# Shaping a nanobody against a helix-turn-helix protein

Our target is a sigma factor-like helix-turn-helix DNA-binding protein from Tsukamurella.

Here is its sequence: MLCPDPSEPSHARAAVDRLPRELRTVLLLRIVAGLSVTRCAEVLRLTEEEVRWHQHRALDRLRANFSDR

The site is mostly helical, with acidic Glu22, Glu49 and Glu50, basic Arg57 and Arg61, and nonpolar surface from Pro20, Leu23 and Trp53.

Our first baseline, the design to beat, is this nanobody: QVQLVESGGGLAKPGGSLRLSCVATGTITKITAMGWYRQAPGKDRELVAEIYSGGSTDYADSVKGRFTISRDDAKNAVYLQMSDLKSEDTAVYYCNIFARLLIGGTQRSRRYWGQGTRVTVSS

Predicted starting complex, target first:
């Protein structure tokens, strides 16, 4: 589950790569690396509200990109 | 308190240009993101462009290559340079920021919206 399956469609990876760096960084730390909101906030020097906002925004942008297919 | 003051809207012809400006005032610790949304009559508000504190940008597909967002951190300002305007760009444009403030002794982050500035593109 933590390692990407190479047989999965590359479309999802390409969509993540197109995210603005600040959104992508929070998404990867939270979802791939599994850091808690608190730990992610400490690492990035953000508030927990900012971490949650970046994650939510990243997911919104990914959802919009899939809908546009 | 945070206040957003938008300017630069108005009437343009197709193919023309406008530059929107938005200045945030108040006791702001940091602005995490600044952006522009728009709402045409009968439609939902939609993202136009957003710029993050690290400088990365995000644009709606419909405006890529025509609009450019930028920020001036010394002035707490965000700008939208609109070029090659089309009739479908007609909308009220809203400035938006996500900002960190000291509220009751605690750092909080909140989203703020401007009142909007009207852009009309017609022949």
């Amino acid at each position: 589950m933590l390692c990407p399956d190479p047989s999965e469609p590359s479309h999802a990876r390409a969509a993540v790569d197109r995210l603005p760096r600040e959104l992508r960084t929070v998404l990867l730390l939270r979802i791939v690396a599994g850091l808690s909101v608190t730990r992610c906030a400490e690492v990035l020097r953000l508030t927990e509200e900012e971490v949650r906002w970046h994650q939510h925004r990243a997911l919104d942008r990914l959802r919009a990109n899939f809908s546009d297919r | 308190q945070v206040q957003l003051v938008e300017s630069g809207g108005g009437l343009a012809k197709p193919g023309g240009s406008l530059r929107l400006s938005c200045v945030a005032t108040g006791t702001i610790t940091k602005i995490t993101a600044m952006g522009w949304y728009r709402q045409a009559p009968g439609k939902d508000r939609e993202l136009v462009a957003e710029i993050y504190s690290g400088g990365s940008t995000d644009y709606a597909d419909s405006v890529k290559g025509r609009f450019t967002i930028s920020r001036d951190d010394a002035k707490n300002a965000v700008y939208l340079q609109m070029s090659d305007l089309k009739s479908e760009d007609t909308a009220v444009y809203y400035c938006n920021i996500f900002a960190r403030l000291l509220i009751g002794g605690t750092q909080r982050s909140r989203r703020y919206w401007g009142q909007g500035t009207r852009v009309t593109v017609s022949s």

Numbering runs sequentially along each chain, without an antibody scheme. Every structure and binding effect here comes from computation, and none is measured.

## 1. Glycine 55 to lysine

We begin in the binder's CDR2, where the backbone of Gly55 hydrogen-bonds to target Glu22. The mutation is predicted to be harmless, but without a gain we keep the baseline. Lysine makes the same bond, which needs no particular side chain.

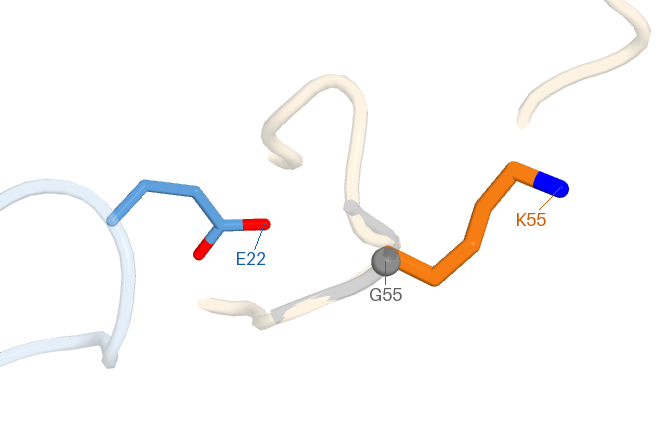
Glycine 55 to lysine beside target Glu22, with the old residue gray, the new one orange and the target blue. Only one of the repeated predictions is pictured each time, with dashes for its possible hydrogen bonds; the text counts only contacts that most of the models share.

## 2. Serine 53 to glutamine

Ser53, in the same loop, only grazes target Glu22. With glutamine the design ranks about the same, and the baseline stands. The longer side chain also just brushes Glu22, apparently finding nothing more to hold.

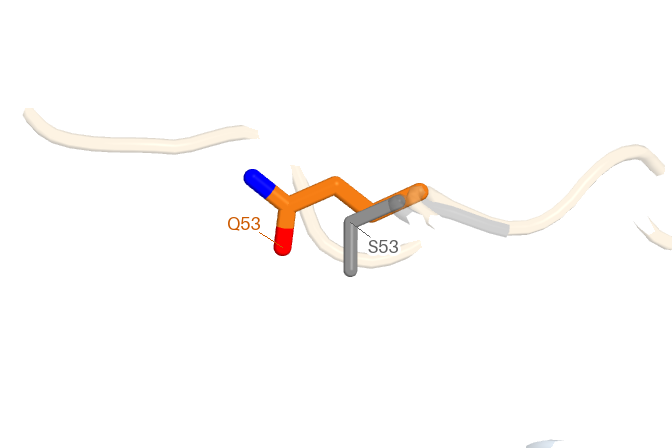
Serine 53 to glutamine, with no target residue close enough to draw.

## 3. Serine 56 to asparagine, arginine 108 to asparagine

Ser56 in CDR2 rests against target Pro20 and hydrogen-bonds to Glu22, while Arg108 in CDR3 forms a salt bridge with target Glu49. Predicted affinity decreases, so we drop both mutations.

Asn56 keeps its partners, but Asn108 loses steady contact, and the binder's Gly55 and Ser109 give up backbone bonds. These losses may explain the decline, though either mutation could be responsible.

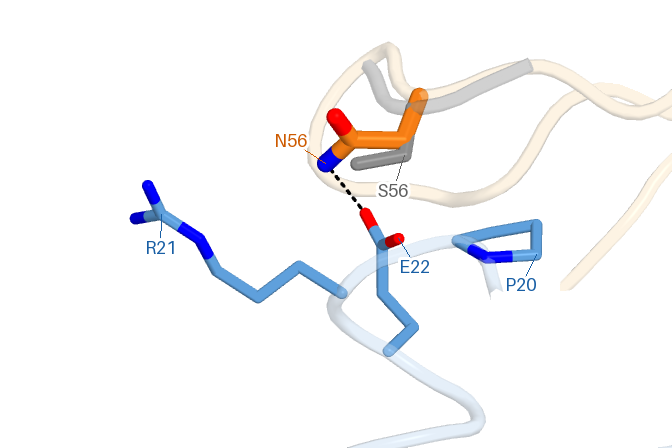
Serine 56 to asparagine, with target Pro20, Arg21 and Glu22.

## 4. Threonine 32 to asparagine

Over in CDR1, Thr32 hydrogen-bonds to target Glu50. The asparagine variant ranks far higher and becomes our baseline.

Asn32 retains that bond and also settles against target Glu50 and His54. Its amide reaches farther than threonine's hydroxyl, which plausibly gives a closer fit to this polar stretch of helix.

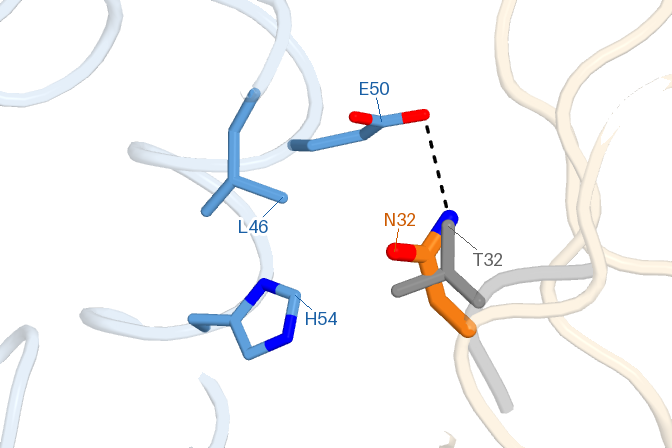
Threonine 32 to asparagine, with target Leu46, Glu50 and His54.

## 5. Arginine 108 to methionine

Now we change Arg108 alone, the salt-bridge partner of target Glu49. Predicted affinity holds about level, and we keep arginine. Methionine scarcely reaches Glu49, but the binder's Arg110 takes over the bridge, which may cover the loss.

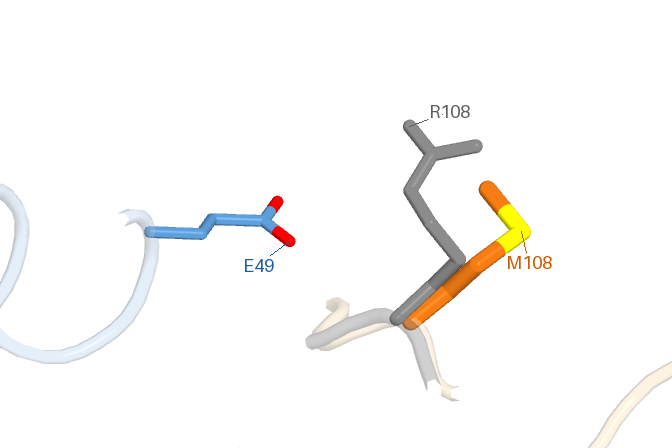
Arginine 108 to methionine, near target Glu49.

## 6. Phenylalanine 98 to leucine, arginine 100 to histidine

In CDR3, Phe98 lies against target Glu50 and Trp53, while Arg100 touches target Thr47 and pairs with the charge of that same glutamate. Together, the mutations are predicted to be very harmful, and neither stays.

Leu98 keeps both contacts. His100 hydrogen-bonds to target Glu50, but the salt bridge is gone. Histidine is shorter and mostly neutral, so we may suspect the lost charge, though this pair cannot establish that.

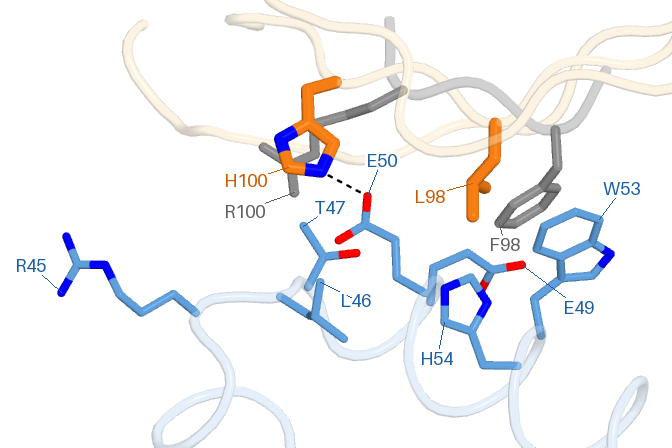
Phenylalanine 98 to leucine and arginine 100 to histidine, with target residues including Thr47, Glu50 and Trp53.

## 7. Threonine 106 to arginine

Thr106 in CDR3 has no lasting contact with the target. The ranking hardly moves, and the baseline remains. Arginine finds no partner either, so its charge presumably adds little here.

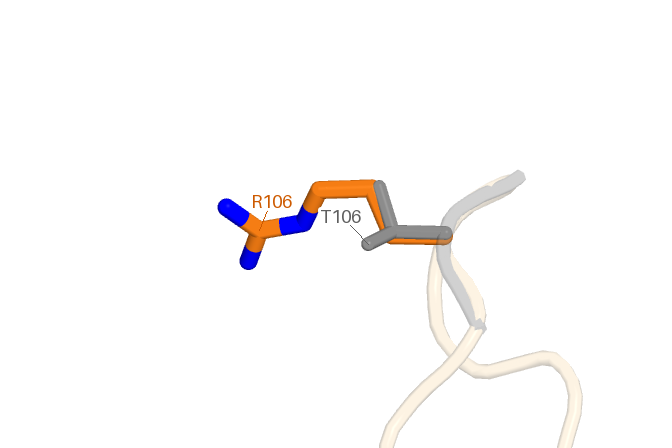
Threonine 106 to arginine, with no target residue near enough to show.

## 8. Asparagine 32 to valine, tyrosine 52 to phenylalanine

Asn32 bonds to target Glu50 and touches His54, while Tyr52 in CDR2 nestles among target Pro20, Glu22, Leu23 and Trp53. This variant ranks lower, and we set it aside.

Phe52 preserves the ring's contacts. Val32 still touches target Glu50, but its side chain cannot hydrogen-bond and it leaves His54. That is a likely cost, although the missing tyrosine hydroxyl could matter too.

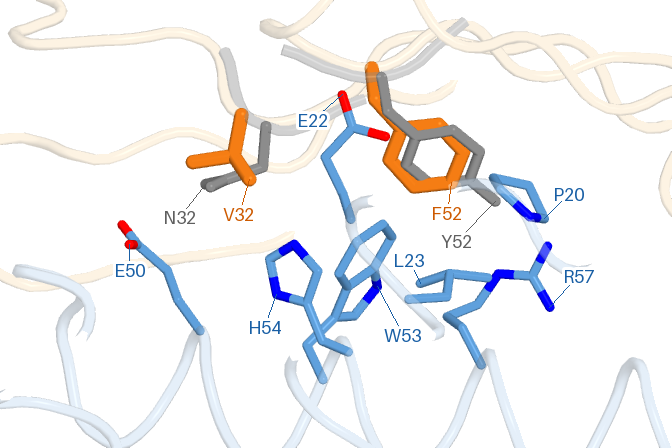
Asparagine 32 to valine and tyrosine 52 to phenylalanine, with target residues including Pro20, Glu50, Trp53 and His54.

## 9. Serine 53 to threonine, phenylalanine 98 to leucine

Ser53 skims target Glu22, and Phe98 meets target Glu50 and Trp53. The pair is predicted to be harmless, leaving the baseline in place.

Both replacements keep those contacts. Leucine seems adequate at 98, which points toward histidine as the problem in step 6. Meanwhile, the binder's Asn32 switches its hydrogen bond to target His54 without evident cost.

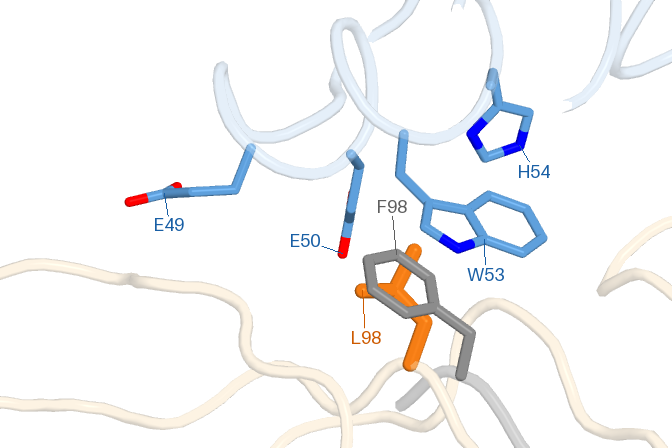
Phenylalanine 98 to leucine, with target Glu49, Glu50, Trp53 and His54.

## 10. Asparagine 32 to phenylalanine, serine 109 to threonine

Both original residues hydrogen-bond to target Glu50, and Ser109 in CDR3 adds a backbone bond to target Glu49. Here predicted affinity decreases, so we take neither mutation.

Phe32 covers target Leu46, Glu50 and His54 but makes no hydrogen bond. Thr109 keeps its bond to that glutamate, while target Glu49 loses its links to binder positions 109 and 108. Extra nonpolar contact apparently fails to repay the polar losses.

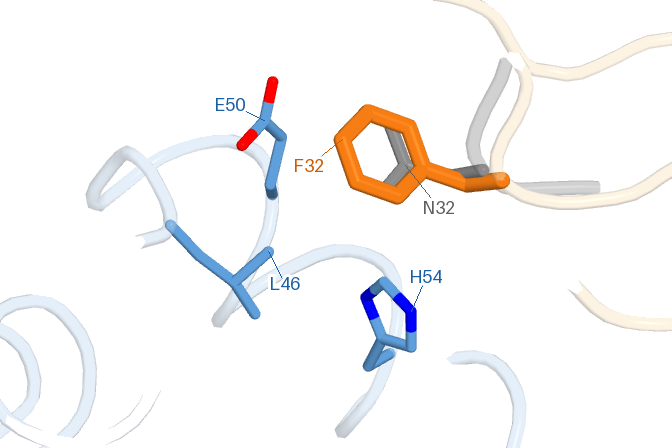
Asparagine 32 to phenylalanine, with target Leu46, Glu50 and His54.

## 11. Alanine 33 to arginine, tyrosine 52 to phenylalanine

Ala33 in CDR1 and Tyr52 both lean on target Trp53. The design ranks far lower and is discarded.

Neither new residue keeps that contact, and Arg33 puts a positive charge beside target Arg57. Since Phe52 kept its contacts in step 8, arginine's bulk and charge are the likelier cause, though we never see it alone.

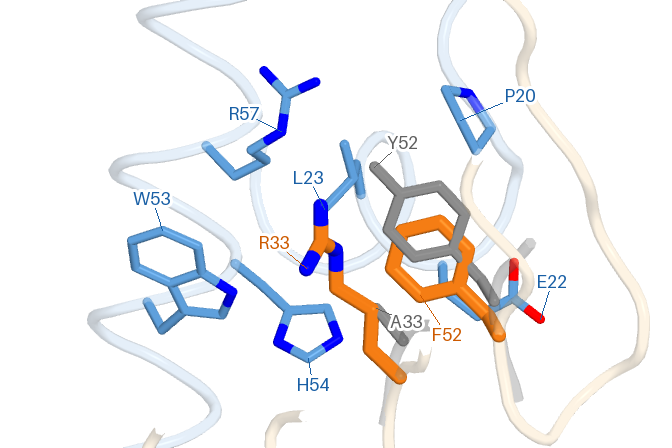
Alanine 33 to arginine and tyrosine 52 to phenylalanine, with target residues including Pro20, Trp53 and Arg57.

## 12. Arginine 100 to tyrosine

We return to Arg100, which lies along target Thr47 and bridges to target Glu50. Predicted affinity decreases sharply, so arginine stays.

The variant cannot be placed reliably on the target, leaving no contacts to inspect. Still, tyrosine and histidine both lack arginine's dependable positive charge, suggesting that this salt bridge matters.

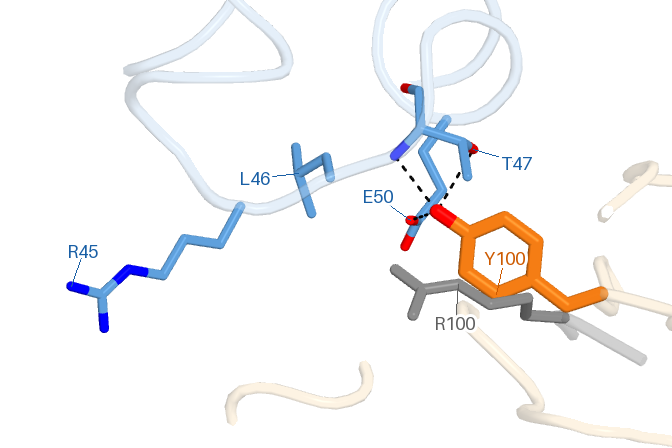
Arginine 100 to tyrosine, with target Arg45, Leu46, Thr47 and Glu50.

## 13. Glycine 54 to arginine, phenylalanine 98 to leucine

Gly54 in CDR2 makes backbone bonds to target Arg21 and Glu22, and Phe98 touches target Glu50 and Trp53. The result ranks alongside the baseline, which we retain.

Those contacts survive, and Arg54 also lies against Glu22. The binder's Asn32 loses its bond to target Glu50 and its contact with His54, so gains and losses may cancel.

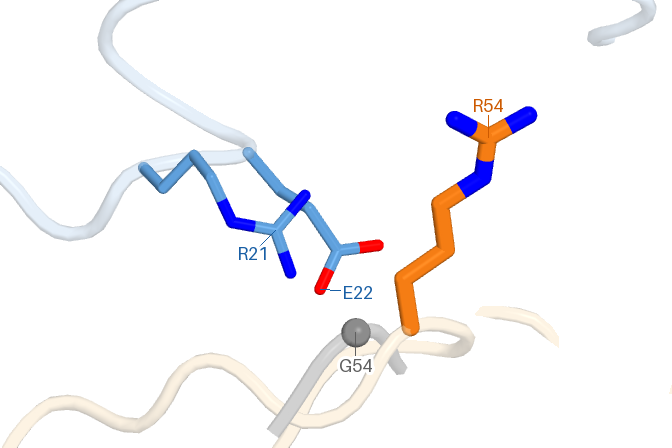
Glycine 54 to arginine, with target Arg21 and Glu22.

## 14. Threonine 29 to leucine, serine 56 to glycine

Thr29 in CDR1 has no steady partner, while Ser56 touches target Pro20 and bonds to Glu22. Predicted affinity increases, and both mutations enter the baseline.

Leu29 has no steady partner either, and Gly56 now holds Glu22 through its backbone. Glycine may let the loop turn more easily around that glutamate, but the contacts do not clearly explain the gain, and we cannot credit either mutation alone.

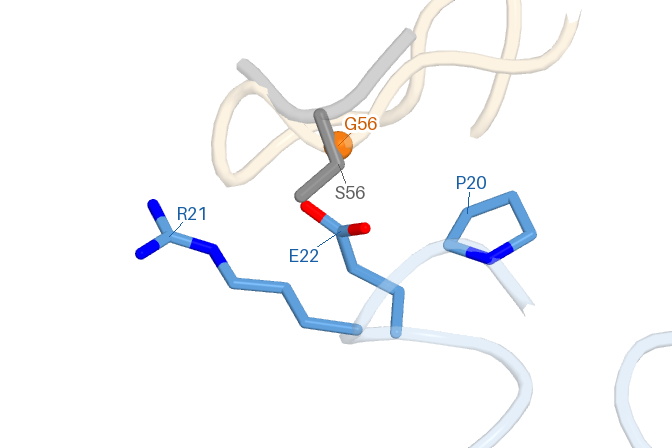
Serine 56 to glycine, with target Pro20, Arg21 and Glu22.

## 15. Aspartate 58 to glycine

Asp58 in CDR2 sits against target Pro20 and forms a salt bridge with target Arg61. Removing its side chain is predicted to be very harmful, and we keep aspartate.

Glycine hardly reaches either partner. The binder's own Glu50 picks up a bridge to Arg61, but that seems a poor substitute for aspartate's charge and packing.

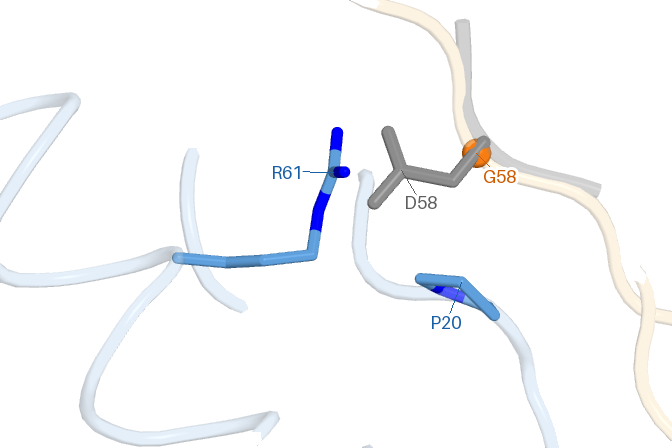
Aspartate 58 to glycine, with target Pro20 and Arg61.

## 16. Glutamate 50 to lysine, glutamine 107 to tyrosine

The binder's Glu50, in CDR2, pairs with target Arg57, while Gln107 in CDR3 just brushes target Thr47. This combination ranks far lower, and the baseline holds.

No dependable bound arrangement emerges. Lysine would turn attraction to Arg57 into repulsion, a plausible cause, although tyrosine may contribute.

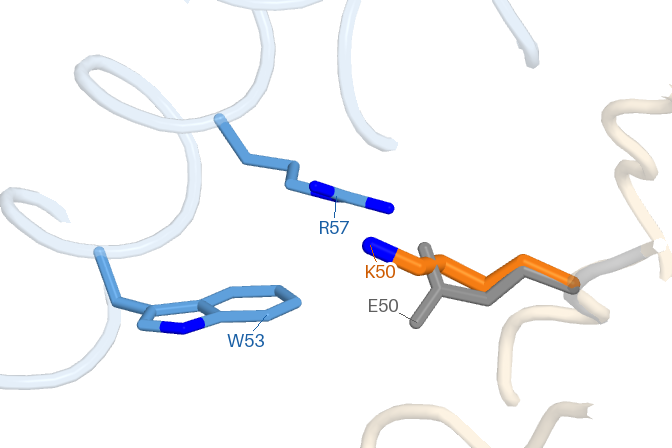
Glutamate 50 to lysine, laid onto the earlier design's pose, with target Trp53 and Arg57.

## 17. Glycine 56 to valine, phenylalanine 98 to isoleucine

Gly56 bonds to target Glu22 through its backbone, and Phe98 rests on target Trp53. We see a large decrease in predicted affinity and adopt neither mutation.

Val56 touches target Pro20 but loses the backbone bond, while Ile98 still reaches Trp53. Both side chains branch close to the backbone and restrict its shape, so either could disturb its loop.

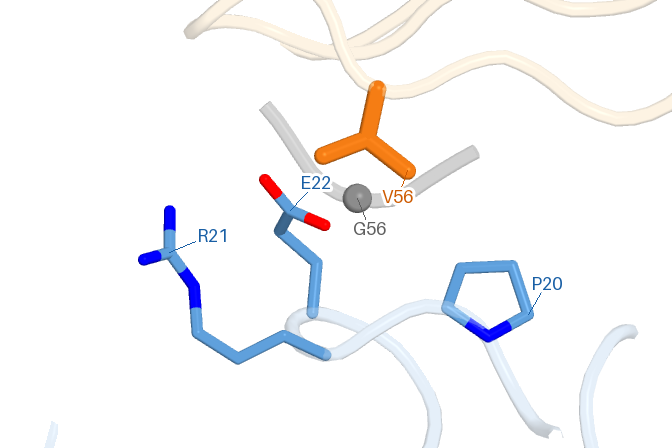
Glycine 56 to valine, with target Pro20, Arg21 and Glu22.

## What this target wants

The best design comes from step 14 and ranks far higher than the start. It carries threonine 29 to leucine, threonine 32 to asparagine and serine 56 to glycine.

Its sequence is: QVQLVESGGGLAKPGGSLRLSCVATGTILKINAMGWYRQAPGKDRELVAEIYSGGGTDYADSVKGRFTISRDDAKNAVYLQMSDLKSEDTAVYYCNIFARLLIGGTQRSRRYWGQGTRVTVSS

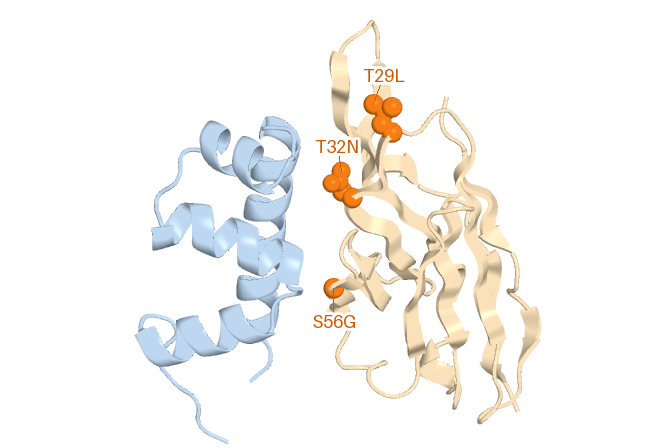
The final complex, with the target pale blue, the binder pale orange and side chains that differ from the start as orange spheres.

The predictions favor matched charges: binder Arg100 facing target Glu50, binder Asp58 facing target Arg61 and, less directly shown, binder Glu50 facing target Arg57. They also favor asparagine at binder position 32, beside target Glu50 and His54, the one mutation predicted to be helpful on its own.

Around target Trp53, the favored binder offers a small Ala33, an aromatic Tyr52 and a hydrophobic residue at 98, where leucine appears tolerable. Its glycines at 54 to 56 hold target Glu22 through the backbone, with room for long side chains at 54 and 55 but perhaps not at 56. Binder positions 53, 106 and 108 also accept some change.

The predictions argue against stripping the charge from binder positions 58 and 100. With the caution that paired mutations require, they also discourage nonpolar residues at 32 and positive charges at 33 or 50, next to the target's Arg57.